# Mutating a nanobody against a DUF6894 protein

The target is a DUF6894 domain-containing protein from Phyllobacteriaceae.

Target sequence: MPTFSFMYLDCDDVEQEIKGIEFPTPEAARAEALRSAKDLYDEAVEAGQQPSGWAVRVRDKDGKQICEISFDDVKGMAVASPL

Starting nanobody, numbered sequentially along the chain: EVQLVESGGGLVKPGGSLRLSCAASGFTGRFYYLAWFRQAPGKEREFVSAIRRRGRTYYADSVKGRFTISRDNAKNSLYLQMNSLRAEDTAVYYCARIDGFISYEYLATNAYWGQGTLVTVSS

Predicted starting complex, target first:
Amino acid sequence: MPTFSFMYLDCDDVEQEIKGIEFPTPEAARAEALRSAKDLYDEAVEAGQQPSGWAVRVRDKDGKQICEISFDDVKGMAVASPL
Amino acid sequence: EVQLVESGGGLVKPGGSLRLSCAASGFTGRFYYLAWFRQAPGKEREFVSAIRRRGRTYYADSVKGRFTISRDNAKNSLYLQMNSLRAEDTAVYYCARIDGFISYEYLATNAYWGQGTLVTVSS
């Protein structure tokens, strides 16, 4: 299966990177990135925080960027189930 | 050094209770969750429960209402309170740290595992 890296950004800095996550397609990886980003947003709001300056970025094994999902992209979306 | 150490397993009769503990150390980064998995003999490892750093919890349907996950951030500890235990709960229970907010269905190098603690539920 194709592999992807997930990066969690704080104000343009990669704070955390996870490599080697397998998805059948780039579209599946993007769908999981969207769910992951929404989960981060909802957790911050539940904790009384303003989730600003963060994003989830996904790249394939060759470094091609699949997506970058920010706070603004998930605001107002339905609550995701993160697991 | 990254470490997860489970304790609290043992032999208990059906209907009984156990409390599992996991000491976590050596981890960095704020985008993660902690989880319990279990593996019965001859079966695949299965998800039991998860908890986010800020306290949001998740449970497998088979344990809802009977198991309670909790954590102590000051002690870097994870707990699983298991009540109303059944024979089907017999398994080795694993503490896990999962980096990123990625479904456990896609776990790879982002999962760190303890060595497990055995829970036996038998008459």

Every structure, gain and loss described here is a computational estimate rather than a measurement.

## Step 1: positions 33 and 52

With p.Tyr33Asn/p.Arg52Lys, predicted binding is much weaker than for the starting design. Binder Tyr33 originally rests against target Leu83, while binder Arg52 forms salt bridges to Asp39 and Glu43 on the target's helix. Asparagine offers less packing surface, and lysine may span two carboxylates less well. The mutant cannot be placed reliably, however, so both explanations are conjecture.

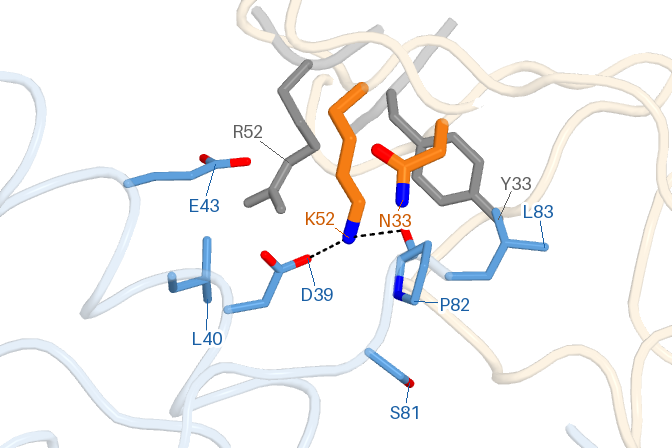
The p.Tyr33Asn/p.Arg52Lys sites, with old side chains gray, new ones orange and target residues, including Asp39, Glu43 and Leu83, blue. Throughout, dashed lines are the polar contacts of just the one model drawn; the text goes by what most predictions agree on, which may be fewer bonds.

## Step 2: positions 30, 101 and 106

The mutant p.Arg30Tyr/p.Phe101Arg/p.Tyr106Ile comes out far behind the start in the prediction. It removes an arginine paired with target Asp10 and Glu15, a ring against target Leu40, and another ring against target Phe23 and Glu32. No dependable binding mode emerges, and any of these losses could be responsible.

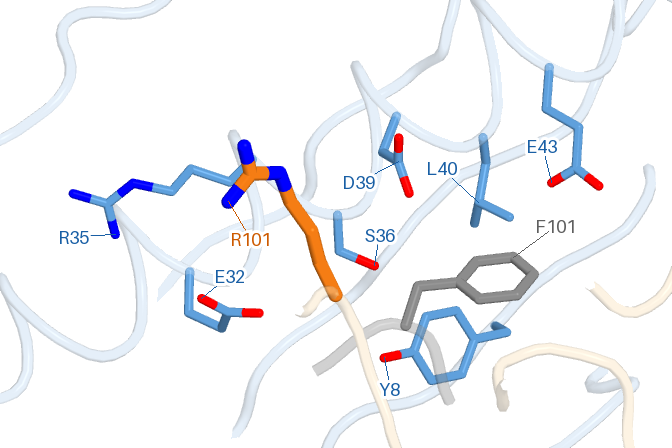
The p.Phe101Arg mutation beside target Tyr8, Ser36, Asp39 and Leu40.

## Step 3: positions 52 and 53

By the score, p.Arg52Gly/p.Arg53Tyr is superior to the start and becomes the running best. Glycine gives up the salt bridges to target Asp39 and Glu43. In exchange, binder Tyr53 hydrogen-bonds through its backbone to that glutamate, where Arg53 had no lasting contact. Binder Arg54 adds a similar bond and settles against target Ala44 and Trp54. Removing bulk may let CDR2 fit the helix more closely, though the two mutations cannot be separated.

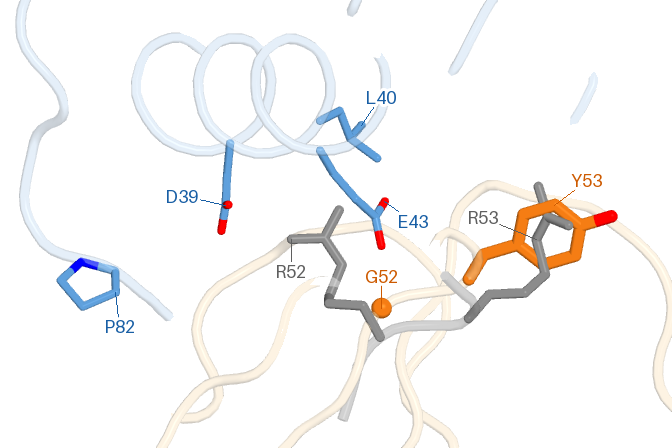
The p.Arg52Gly/p.Arg53Tyr pair with target Asp39, Leu40, Glu43 and Pro82.

## Step 4: positions 30 and 110

Introducing p.Arg30Tyr/p.Asn110Arg is expected to hurt badly, so the running best stands. Binder Tyr30 hydrogen-bonds to target Asp10 but cannot reproduce arginine's salt bridges to that residue and Glu15. Binder Arg110 reaches the backbone of target Lys19 and Gly20 instead of lying on Ile18, and binder Thr109 loses its own bond to target Lys19. The new contacts apparently fail to repay the old.

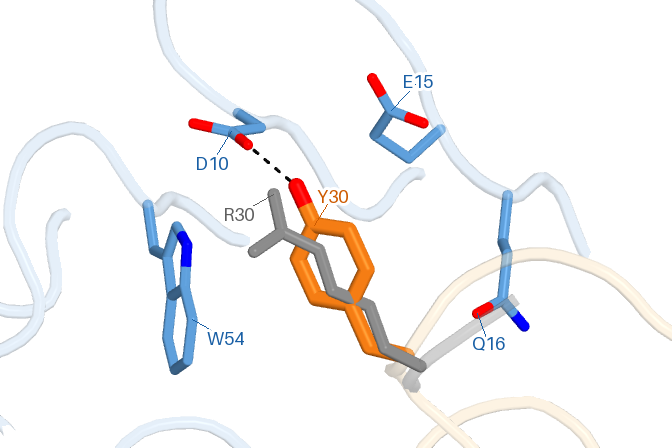
The p.Arg30Tyr mutation among target Asp10, Glu15, Gln16 and Trp54.

## Step 5: positions 32 and 99

The pair p.Tyr32Thr/p.Asp99Val is far inferior to the running best by the score. Binder residue 32 only grazes target Gln16 in either form. Binder Val99 keeps the contact with target Ile18 and adds Tyr8, but binder Phe101 loses its backbone bond to that tyrosine and its packing against target Leu40. A branched hydrophobic residue may shift CDR3 at its neighbor's expense.

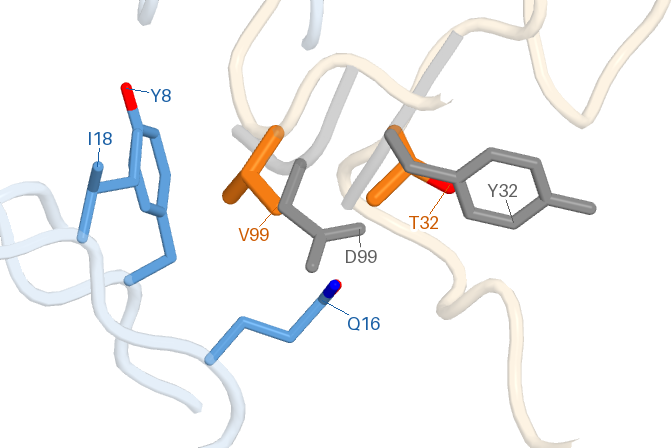
The p.Tyr32Thr/p.Asp99Val pair near target Tyr8, Gln16 and Ile18.

## Step 6: positions 30, 55 and 106

Predicted binding is much weaker with p.Arg30Asn/p.Gly55Asn/p.Tyr106Met, and the mutations are dropped. The binder loses the charge facing target Asp10 and Glu15 and the ring against target Phe23 and Glu32. Binder Gly55, whose backbone bonds to target Glu43, gains a side chain that might strain the turn. Without a trustworthy model of this complex, the cause stays open.

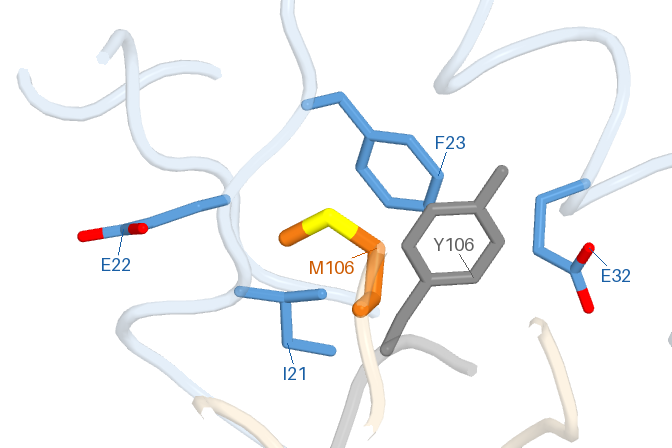
The p.Tyr106Met mutation with target Ile21, Glu22, Phe23 and Glu32.

## Step 7: positions 52 and 110

The prediction puts p.Gly52Glu/p.Asn110Arg far behind the running best. Binder Glu52 brings a carboxylate close to target Asp39, where glycine carried no charge, so repulsion is a likely cost. Binder Arg110 again trades packing on target Ile18 for a bond to the Lys19 backbone, and may share the blame.

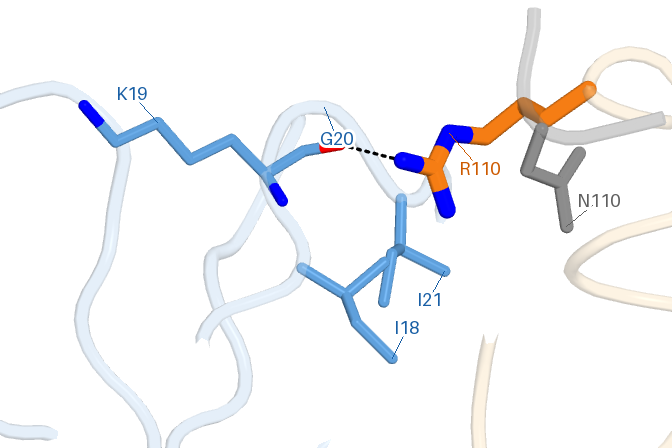
The p.Asn110Arg mutation beside target Ile18, Lys19, Gly20 and Ile21, with the old binder superposed on the new pose.

## Step 8: positions 58 and 110

Combining p.Tyr58Glu/p.Asn110Phe is expected to hurt greatly, and neither mutation is kept. Binder Tyr58 hydrogen-bonds to target Asp39 and covers Pro82 and Leu83. Glutamate retains only the proline contact and adds negative charge near an acidic surface. Binder Phe110 lies on target Ile18 and Ile21, seemingly a good match, but hydrogen bonds from binder Phe101 and Thr109 to target Ser36 and Lys19 disappear, suggesting a disturbed CDR3.

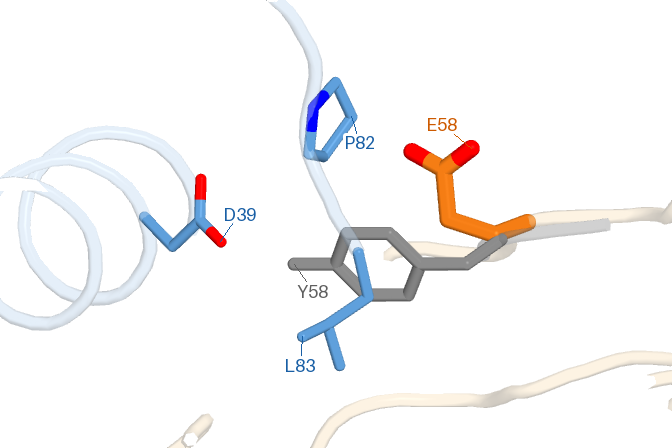
The p.Tyr58Glu mutation with target Asp39, Pro82 and Leu83.

## Step 9: positions 58 and 100

For p.Tyr58Arg/p.Gly100Leu, predicted binding is weaker than for the running best. Binder Arg58 turns the hydrogen bond with target Asp39 into a salt bridge and also bonds to target Ser81 and Leu83. Binder Leu100 meets target Phe6, Ile18 and Ile21, where glycine made little contact. Yet binder Phe101 loses its backbone bond to target Tyr8, so filling that space may displace the loop.

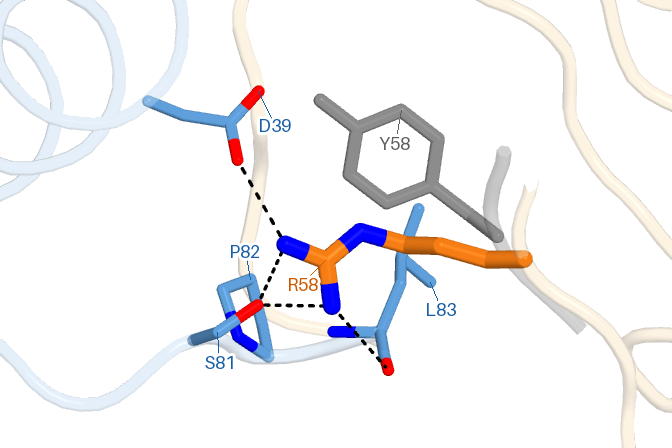
The p.Tyr58Arg mutation beside target Asp39, Ser81, Pro82 and Leu83.

## Step 10: positions 31 and 108

The variant p.Phe31Ala/p.Ala108Asn is far inferior by the score and is set aside. Binder Phe31 nestles among target Tyr8, Glu15, Gln16, Leu40 and Trp54, whereas alanine keeps only the Tyr8 contact and the backbone bond to Gln16. Binder residue 108 hardly engages the target before or after, making the missing ring the likelier cause.

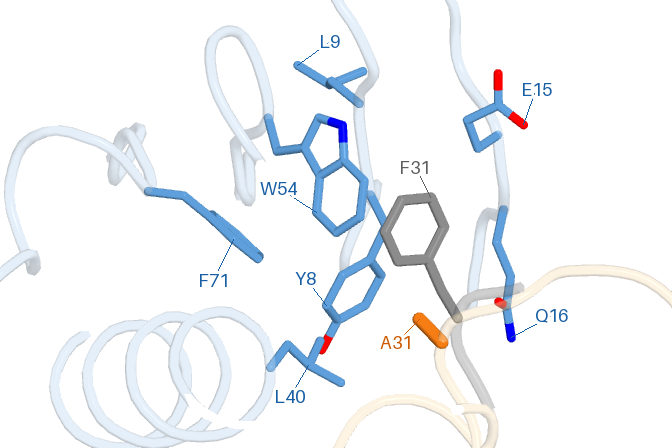
The p.Phe31Ala mutation amid target Tyr8, Glu15, Gln16, Leu40 and Trp54.

## Step 11: positions 50 and 52

With p.Ala50Leu/p.Gly52His, the design falls far behind the running best in the prediction. Both binder positions gain contacts: Leu50 reaches target Pro82, and His52 hydrogen-bonds to target Asp39 and Glu43. However, binder Tyr53 loses its backbone bond to target Glu43, and binder Arg30 its salt bridge to target Asp10. The added bulk may prevent CDR2 from seating as before.

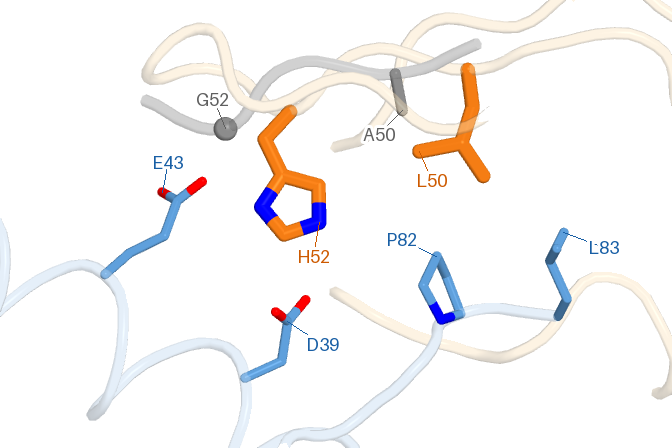
The p.Ala50Leu/p.Gly52His pair facing target Asp39, Glu43, Pro82 and Leu83.

## Step 12: positions 58 and 106

The combination p.Tyr58Arg/p.Tyr106Asp is expected to hurt, leaving the running best unchanged. Binder Arg58 again pairs with target Asp39. Binder Asp106 merely brushes target Glu22, giving up tyrosine's packing on Phe23 and Glu32, and binder Phe101 loses backbone bonds to target Tyr8 and Arg35. A short acid probably suits this aromatic and acidic patch poorly.

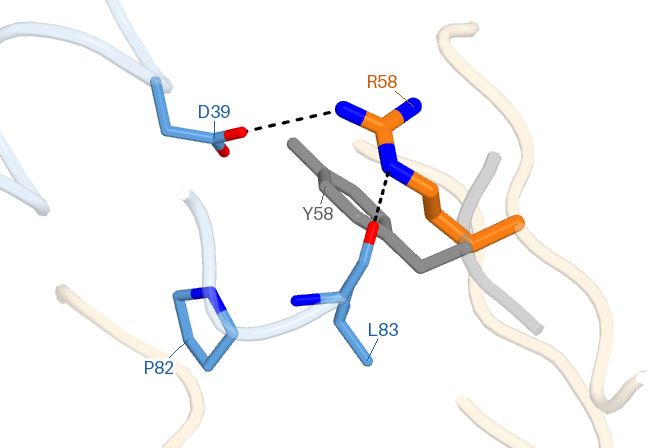
The p.Tyr58Arg mutation with target Asp39, Pro82 and Leu83.

## Step 13: positions 54 and 104

Predicted binding is stronger with p.Arg54Lys/p.Tyr104Phe, which becomes the running best. Binder Lys54 loses arginine's salt bridge to target Glu43 but keeps the backbone bond, and leans on target Ala47 instead of Ala44 and Trp54. Binder Phe104 retains target Leu83 and adds both packing and a main-chain hydrogen bond with Pro82. Binder Tyr33 gains bonds to target Arg35 and Asp39. Removing the hydroxyl may improve the fit to the target's C-terminal tail, although either mutation could supply the gain.

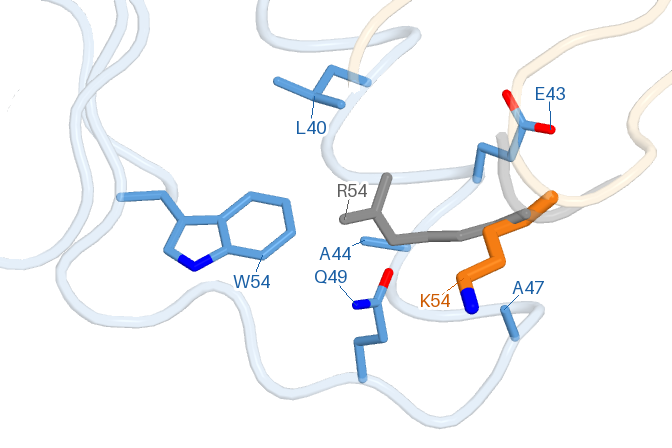
The p.Arg54Lys mutation near target Glu43, Ala44, Ala47, Gln49 and Trp54.

## Step 14: positions 100 and 101

Against the new running best, p.Gly100Lys/p.Phe101Val is far inferior by the score. Binder Lys100 takes over Phe101's backbone bonds to target Arg35 and Ser36 and forms salt bridges with target Asp39 and Glu43. Binder Val101 sits instead on target Phe6, Tyr8 and Ile18. The loop appears to slip in register, and the lysine may compete with binder Arg56, which loses its salt bridges to target Asp39 and Asp42.

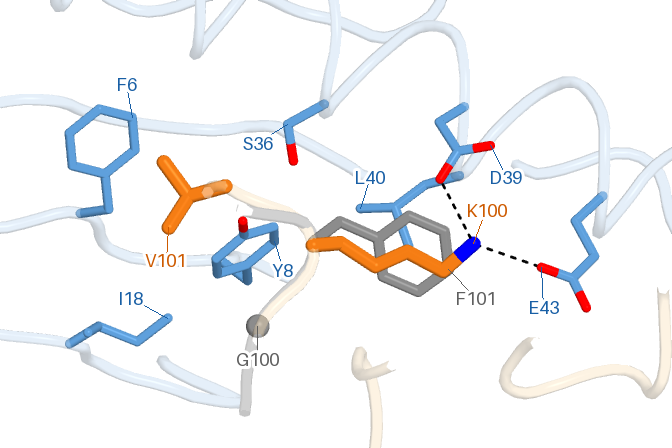
The p.Gly100Lys/p.Phe101Val pair with target Phe6, Tyr8, Ile18, Ser36, Asp39 and Glu43.

## Step 15: positions 52, 58 and 108

The mutant p.Gly52Ala/p.Tyr58Leu/p.Ala108Gly comes out ahead in the prediction and is carried forward. Binder Ala52 rests against target Glu43, which glycine scarcely reached, and binder Arg56 gains a salt bridge to the same residue while losing one to target Asp42. Binder Leu58 keeps target Pro82 but forfeits the bond to Asp39, and binder Gly108 makes no persistent contact. A methyl at 52 plausibly fills a small gap, though its contribution is not isolated.

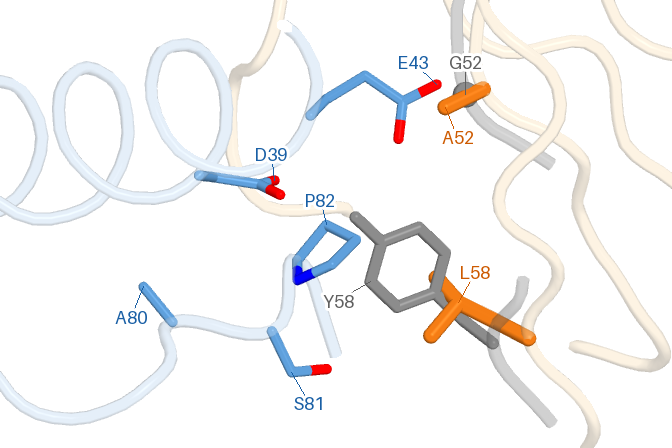
The p.Gly52Ala/p.Tyr58Leu mutations beside target Asp39, Glu43, Ser81 and Pro82.

## Step 16: positions 100, 104 and 110

Adding p.Gly100Leu/p.Phe104Leu/p.Asn110Ala makes predicted binding much weaker, and the running best stands. Binder Leu100 gains packing on target Phe6 and Ile18. Binder Leu104 keeps target Leu83 but loses Pro82, including the main-chain bond, and binder Ala110 no longer reaches target Ile18 or Ile21. These losses probably outweigh the new packing, which may itself distort CDR3.

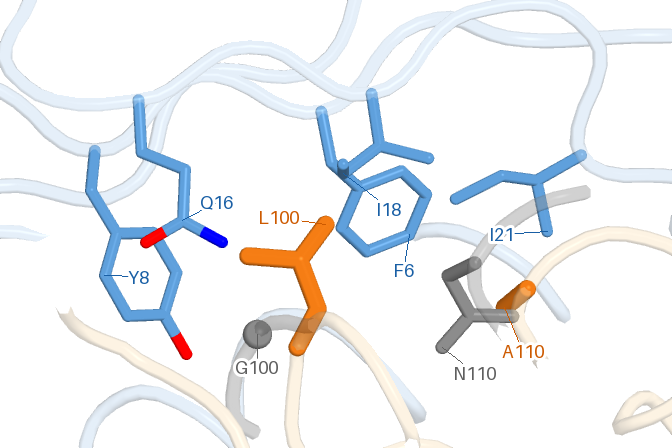
The p.Gly100Leu/p.Asn110Ala mutations with target Phe6, Tyr8, Ile18 and Ile21.

## The resulting design

The overall best is the design from step 15, far superior to the start by the score and modelled with a confident interface. It accumulates steps 3, 13 and 15, amounting to p.Arg52Ala/p.Arg53Tyr/p.Arg54Lys/p.Tyr58Leu/p.Tyr104Phe/p.Ala108Gly.

Final sequence: EVQLVESGGGLVKPGGSLRLSCAASGFTGRFYYLAWFRQAPGKEREFVSAIAYKGRTLYADSVKGRFTISRDNAKNSLYLQMNSLRAEDTAVYYCARIDGFISFEYLGTNAYWGQGTLVTVSS

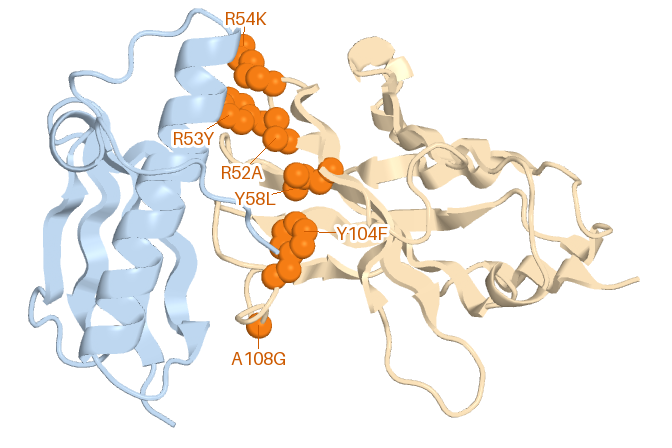
The whole final complex, with the target pale blue, the binder pale orange and side chains that differ from the start as orange spheres.

## What this target wants from a binder

Every step changes several residues, so preferences at single positions are inferences.

Against the target's acidic helix, the predictions favor a close-fitting CDR2: alanine or glycine at binder position 52, tyrosine at 53, backbone bonds from 54 through 56 to target Glu43, and binder Arg56 pairing with target Asp39 and Glu43. In CDR1, they favor Arg30 opposite target Glu15, an aromatic Phe31 against target Tyr8, Leu40 and Trp54, and Tyr33 bonding to target Asp39.

In CDR3, they favor Gly100 followed by Phe101, whose backbone bonds to target Tyr8, Arg35 and Ser36. Binder Ile102, Tyr106 and Asn110 cover the target's nonpolar Phe6, Ile18, Ile21 and Phe23. The target's terminal Pro82 and Leu83 suit hydrophobic partners such as binder Phe47, Leu58 and Phe104.

The predictions disfavor designs that put acids at binder positions 52, 58 or 106, add bulk at 52 or 100, replace Arg30 or Asn110, or strip the rings from 31, 33, 101, 104 or 106. An extra salt bridge or hydrophobic contact is not expected to help when it costs binder Phe101 its backbone hydrogen bonds.